# A minibinder against bacterial Cas2

The target was the bacterial CRISPR-associated endoribonuclease Cas2.

Target sequence: MLLISYDISDTKLRTKFSKFLEKYGERIQYSVFEIKNSERVLKNIEAEIRNYFEKKFTQNDSILIFHLSENCKITRYGNAKNRETDVLIV

Starting binder sequence: QVDFPNMRLERISPNLLRHTRFFDDGTVKAILEVEIRDGLLIVVTRYADGRVERVVLPAEPPQ

All structures and binding effects described here were computed, not measured.

## The third strand and the loop after it

The first trial changed binder leucine 17 to valine, and predicted affinity stayed about level. From the third strand, Leu17 had rested against target Phe66 and Ile74. The shorter valine kept Ile74, lost Phe66 and met target Val87, apparently trading one nonpolar contact for another of similar worth. The starting design remained the current lead.

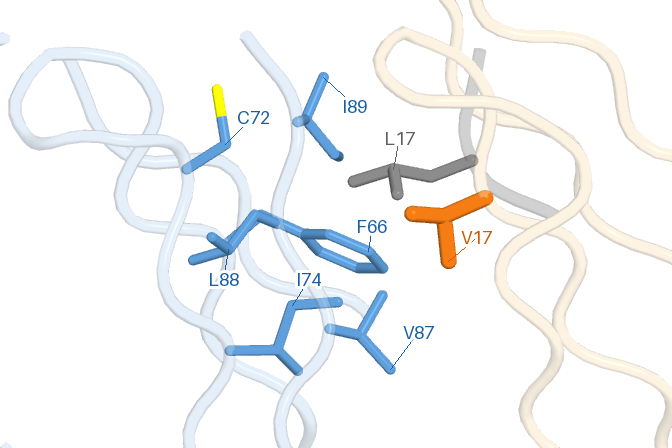
Leucine 17 (gray) to valine (orange), with target residues including Phe66, Ile74 and Val87 in blue. Throughout, dashed lines are the polar contacts of just the one model drawn; only those that persist from model to model count as bonds in the text.

Changing aspartate 24 to serine also made little difference to the calculation. This loop aspartate had hydrogen-bonded to target Asn60, while serine found no lasting partner. The bond was probably worth little, perhaps because water competes well for polar groups on a loop. Asp24 was retained.

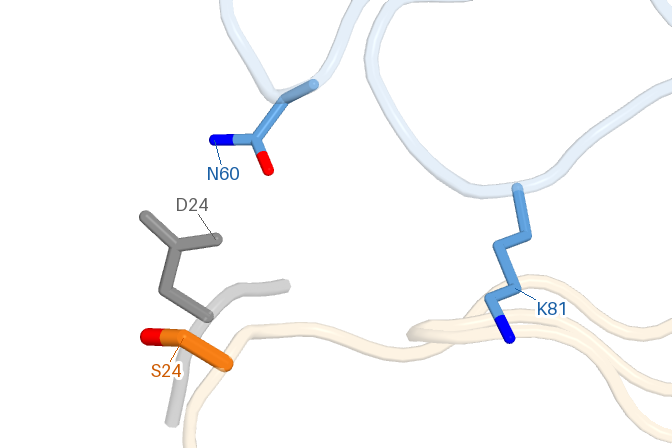
Aspartate 24 to serine, with target Asn60 and Lys81.

## The strands beside target Ile28 and Gln29

Valine 55 to threonine, in the binder's sixth strand, was predicted to boost binding greatly. Valine had simply leaned on target Ile28. Threonine preserved that contact and added hydrogen bonds to the Ile28 backbone and to target Gln29. The two side chains have nearly the same branched shape, with a hydroxyl in place of a methyl, so the gain most likely came from satisfying polar groups on the target strand without disturbing the fit. This variant became the current lead.

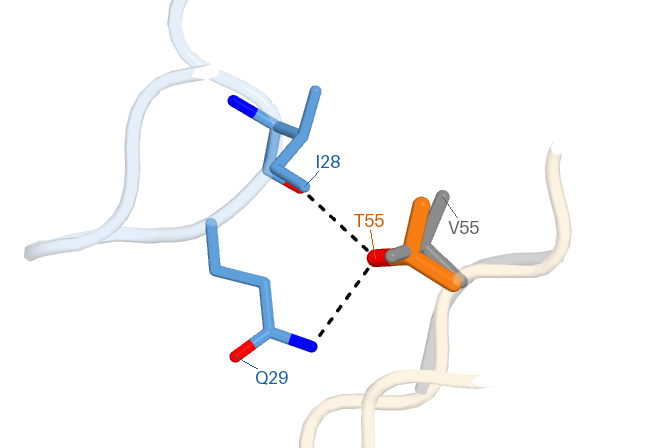
Valine 55 to threonine, with target Ile28 and Gln29.

On the fifth strand, threonine 45 to histidine left predicted affinity essentially unchanged. Both residues hydrogen-bonded to target Gln29, so the ring seemed to do the same job as the hydroxyl. Elsewhere, binder Leu9 picked up target Val87 and binder Ile36 reached target Leu68, with no net benefit. The edit was not kept.

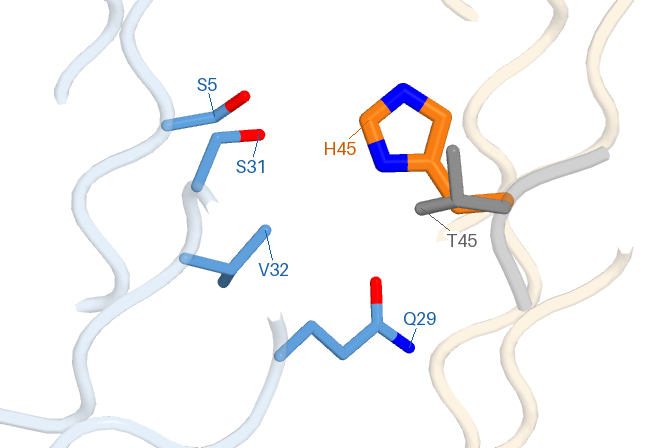
Threonine 45 to histidine, with target Ser5, Gln29, Ser31 and Val32.

## The nonpolar patch around target Phe66 and Leu68

The next trial combined leucine 17 to valine with glutamate 60 to proline, and predicted affinity rose. In the current lead, Leu17 had touched target Phe66, Cys72 and Ile74, of which valine retained only Ile74. In the binder's C-terminal loop, Glu60 had lain against target Met1 and hydrogen-bonded to its backbone. Proline gave up that bond but set its ring against both Met1 and target Leu68.

Since the valine alone had been neutral, proline was the likelier contributor, perhaps by covering nonpolar surface and stiffening the tail. It was never tested alone, however, and the earlier comparison used a different background. Both edits were carried forward.

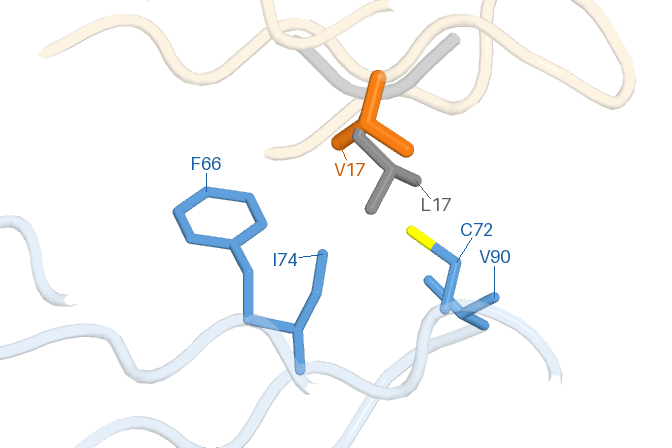
Leucine 17 to valine, with target Phe66, Cys72, Ile74 and Val90.

Valine 34 to isoleucine, in the fourth strand, was neither favored nor disfavored by the calculation. Either side chain sat against target Leu3 and Phe66. There seemed to be room for the extra carbon but no new partner for it, and the binder kept Val34.

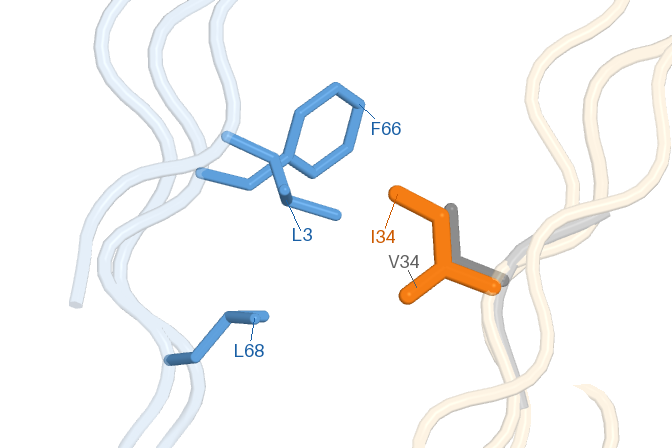
Valine 34 to isoleucine, with target Leu3, Phe66 and Leu68.

## The surface around target Arg76

Proline 5 to glycine and methionine 7 to glutamate, made together, were favored by the calculation. On the second strand, Met7 had only lain alongside target Arg76. Glutamate formed a salt bridge with that arginine and a hydrogen bond with target Ser62. In the preceding loop, Pro5 had made no persistent contact, and glycine merely grazed target Ala80 and Lys81.

A carboxylate is a natural partner for a positive charge and a nearby hydroxyl, which made Glu7 an appealing explanation. Glycine may also have let the loop relax, and this trial could not separate the two effects. The pair entered the current lead.

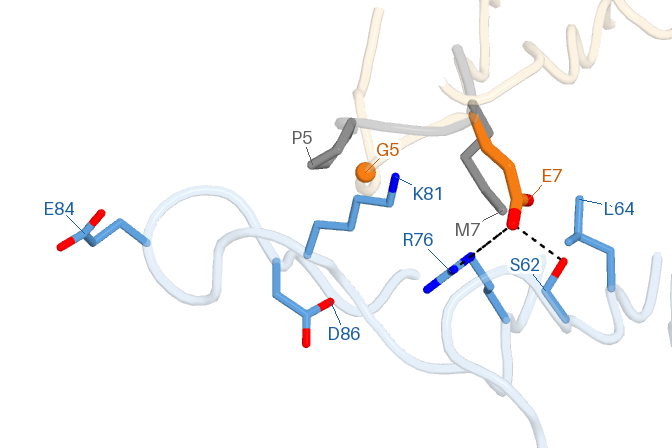
Methionine 7 to glutamate and proline 5 to glycine, with target residues including Ser62, Arg76 and Lys81.

## The fifth and sixth strands and the tail

With valine 43 to serine, predicted affinity fell sharply. This fifth-strand position kept its backbone hydrogen bond to target Gln29, and serine added a side-chain bond to the same residue, while binder Leu57 gained a contact with target Glu34. The contacts therefore did not explain the loss. One possibility is that valine, which suits a β-strand better than serine does, was holding this part of the binder in shape. Val43 stayed.

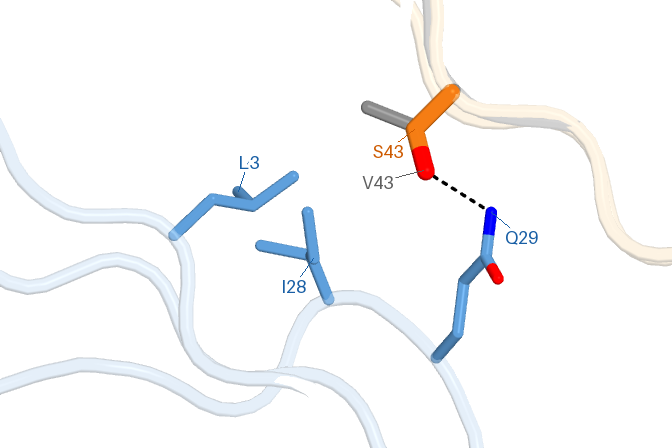
Valine 43 to serine, with target Leu3, Ile28 and Gln29.

Valine 52 to glutamate had no appreciable effect on predicted binding. Neither residue at this sixth-strand position engaged the target consistently, so the new charge presumably had nothing there to attract or repel. The current lead was unchanged.

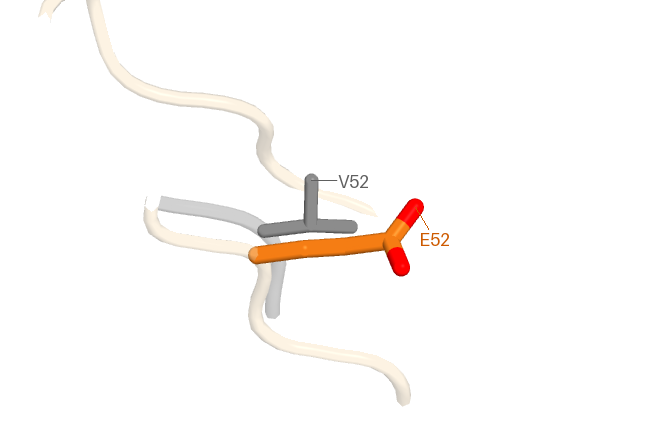
Valine 52 to glutamate, with no target residue near enough to be drawn.

At the binder's C-terminus, glutamine 63 to asparagine was likewise neutral in the calculation. Glutamine had rested on target Ser69, and the shorter amide only brushed it. That contact appeared to contribute little, and the edit was set aside.

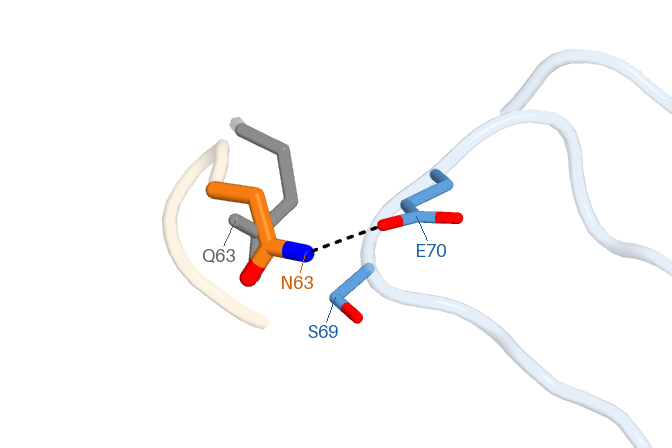
Glutamine 63 to asparagine, with target Ser69 and Glu70.

Back on the fifth strand, leucine 41 to methionine left predicted affinity about where it was. Methionine maintained leucine's contacts with target Leu3 and Leu68 and extended to target Met1. Meanwhile, binder Val17 lost target Ile74 and binder Val34 lost target Phe66. Gains and losses across the nonpolar patch may have cancelled, and Leu41 remained.

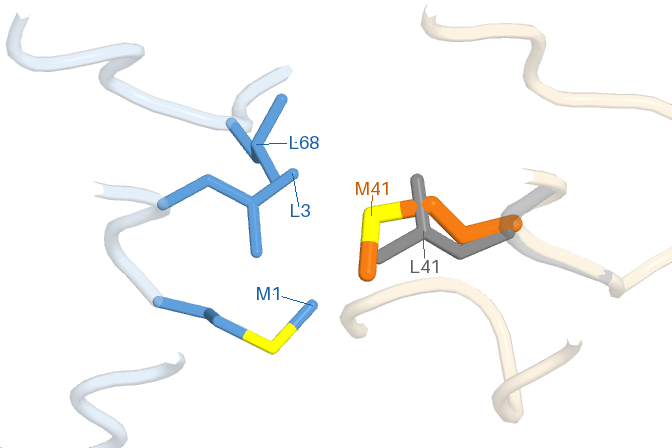
Leucine 41 to methionine, with target Met1, Leu3 and Leu68.

## Across the target sheet, from Asp7 to Leu3

Arginine 21 to methionine, paired with leucine 57 to phenylalanine, was strongly disfavored by the calculation. From the third strand, Arg21 had lain against target Asp7 and hydrogen-bonded to target Ser62. Methionine still touched Asp7 but offered neither the bond nor a positive charge. On the sixth strand, Phe57 kept leucine's contact with target Ile28 and spread onto target Met1 and Glu34, while binder Phe4 gained target Leu88. Lost polar complementarity, crowding by the ring, or both could have been responsible. Neither edit was kept.

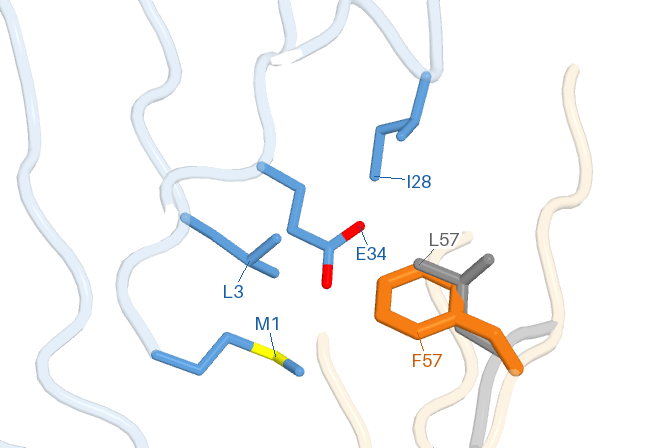
Leucine 57 to phenylalanine, with target Met1, Leu3, Ile28 and Glu34.

Arginine 21 to tyrosine, made alone, was predicted to diminish binding. Like methionine, tyrosine stayed against target Asp7 and lost the hydrogen bond to target Ser62. Both results suggested that filling this space was not enough, and that a positively charged hydrogen-bond donor better suited a site bordered by an acid and a hydroxyl. The current lead retained Arg21.

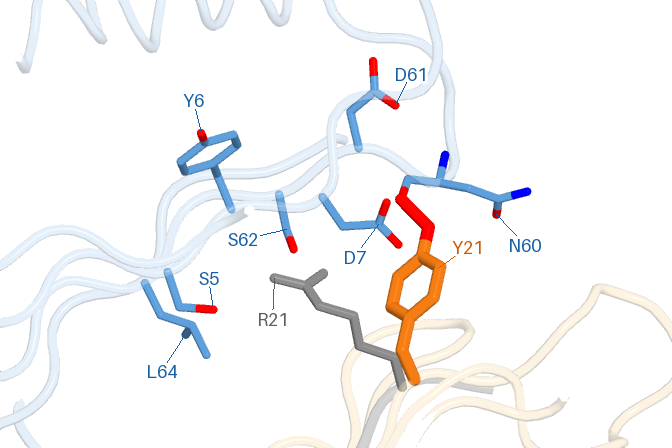
Arginine 21 to tyrosine, with target residues including Asp7, Asn60 and Ser62.

When glutamate 7 to glycine was combined with valine 43 to isoleucine, predicted affinity fell. Glycine surrendered the salt bridge with target Arg76 and the bond to target Ser62, leaving a backbone hydrogen bond to Arg76. Ile43 kept the backbone bond to target Gln29 and added contact with target Leu3. Elsewhere, binder Asn6 touched target Asn60 without hydrogen-bonding to it any longer, binder Arg21 lost its bond to Ser62, and binder Leu57 left target Ile28.

The thinning of the polar network was a plausible cause, although the larger residue at position 43 could not be ruled out. Both edits were dropped.

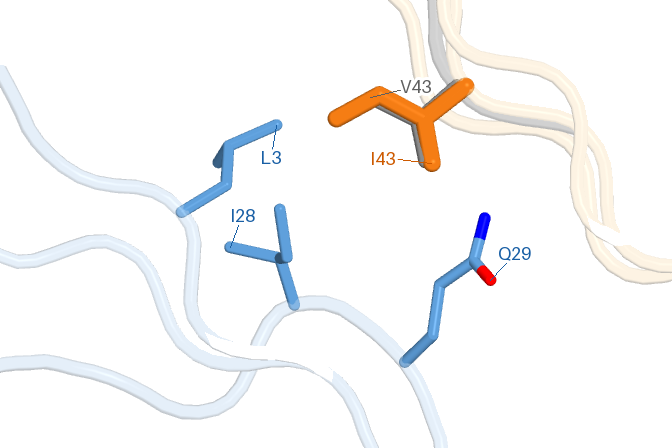
Valine 43 to isoleucine, with target Leu3, Ile28 and Gln29.

Valine 34 to tyrosine together with proline 58 to leucine was predicted to diminish binding severely. Tyr34 met target Leu3 and Phe66 as valine had, and Leu58 in the sixth strand, like proline, only skimmed target Met1. The changes lay elsewhere: binder Val17 lost target Ile74, binder Leu32 lost Phe66, binder Arg21 switched its hydrogen bond from target Ser62 to Ser5, and binder Val2 gained target Leu88.

A site that tolerated isoleucine may have been too tight for tyrosine, but removing the proline could also have altered the backbone. The current lead stood.

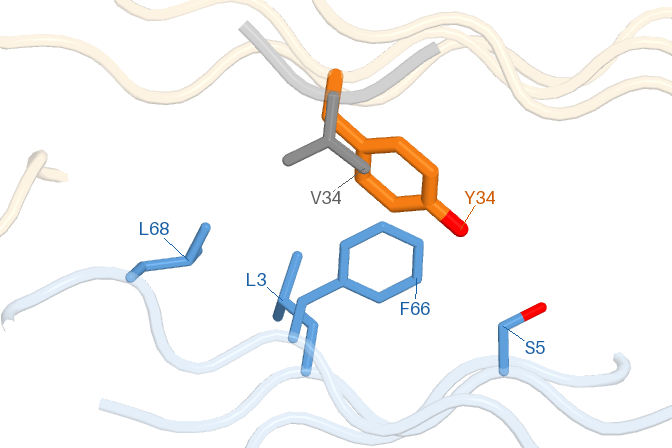
Valine 34 to tyrosine, with target Leu3, Ser5, Phe66 and Leu68.

## The first strand and the target's C-terminus

Phenylalanine 4 to isoleucine was favored by the calculation. On the first strand, Phe4 had contacted target Arg76 and Val87, whereas isoleucine kept Arg76 and exchanged Val87 for Leu88. Binder Val2 also settled against target Leu88 and Val90, and binder Leu9 gained target Leu64, although binder Val17 lost target Ile74. The smaller, strand-favoring side chain may have let the target's nonpolar tail fit more closely against the binder. The edit was kept.

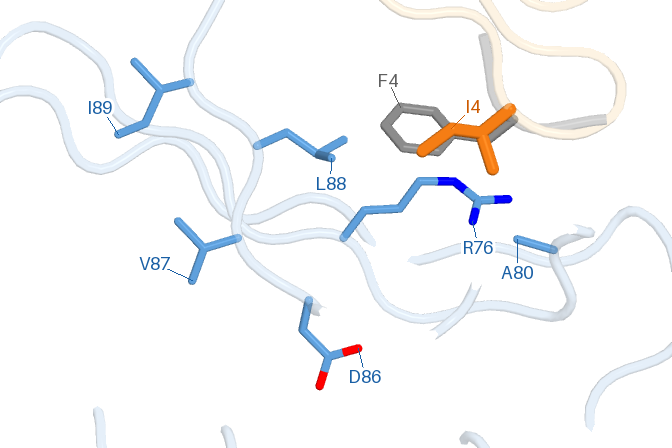
Phenylalanine 4 to isoleucine, with target residues including Arg76, Val87 and Leu88.

## The whole interface

That variant was the best overall, with a confidently modelled interface and far higher predicted affinity than the start. It differed from the starting binder in carrying Ile4, Gly5, Glu7, Val17, Thr55 and Pro60.

Final binder sequence: QVDIGNERLERISPNLVRHTRFFDDGTVKAILEVEIRDGLLIVVTRYADGRVERTVLPAPPPQ

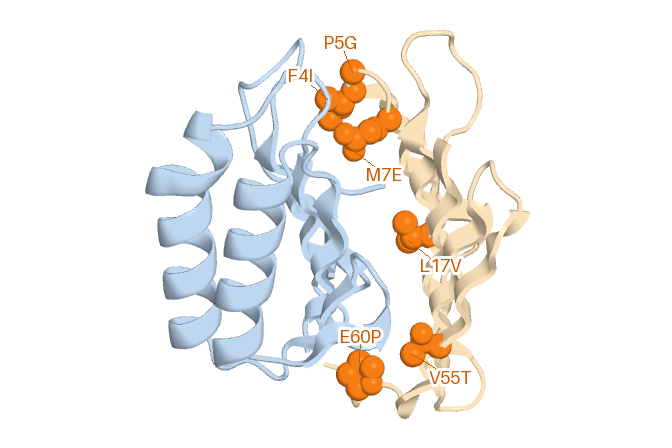
The final complex, with the target pale blue, the binder pale orange and side chains that differ from the start as orange spheres.

Along target Ile28 to Tyr30, the predictions favored a binder that supplied both shape and hydrogen bonds. Binder Val43 and Glu53 made backbone bonds to target Gln29, and position 45 reached it with either threonine or histidine. Position 55 did best with threonine, whose branched shape and hydroxyl gave the largest predicted gain.

Over target Leu3, Phe66, Leu68 and Ile74, the favored design placed medium-sized aliphatic residues at binder positions 9, 32, 34 and 41. Binder Ile4 and Val2 covered the target's tail, and Pro60, adopted alongside Val17, lay against target Met1 and Leu68. Around target Asp7, Ser62 and Arg76, the calculation preferred complementary charges: arginine at binder position 21 and, on the evidence of paired edits, glutamate at position 7.

The predictions argued against serine at binder position 43 and against uncharged replacements for Arg21. They also cautioned against aromatic rings at positions 34 and 57, though these were tried only alongside other edits. The edits at positions 24, 52 and 63 mattered little, and added contacts alone were no guarantee of higher predicted affinity.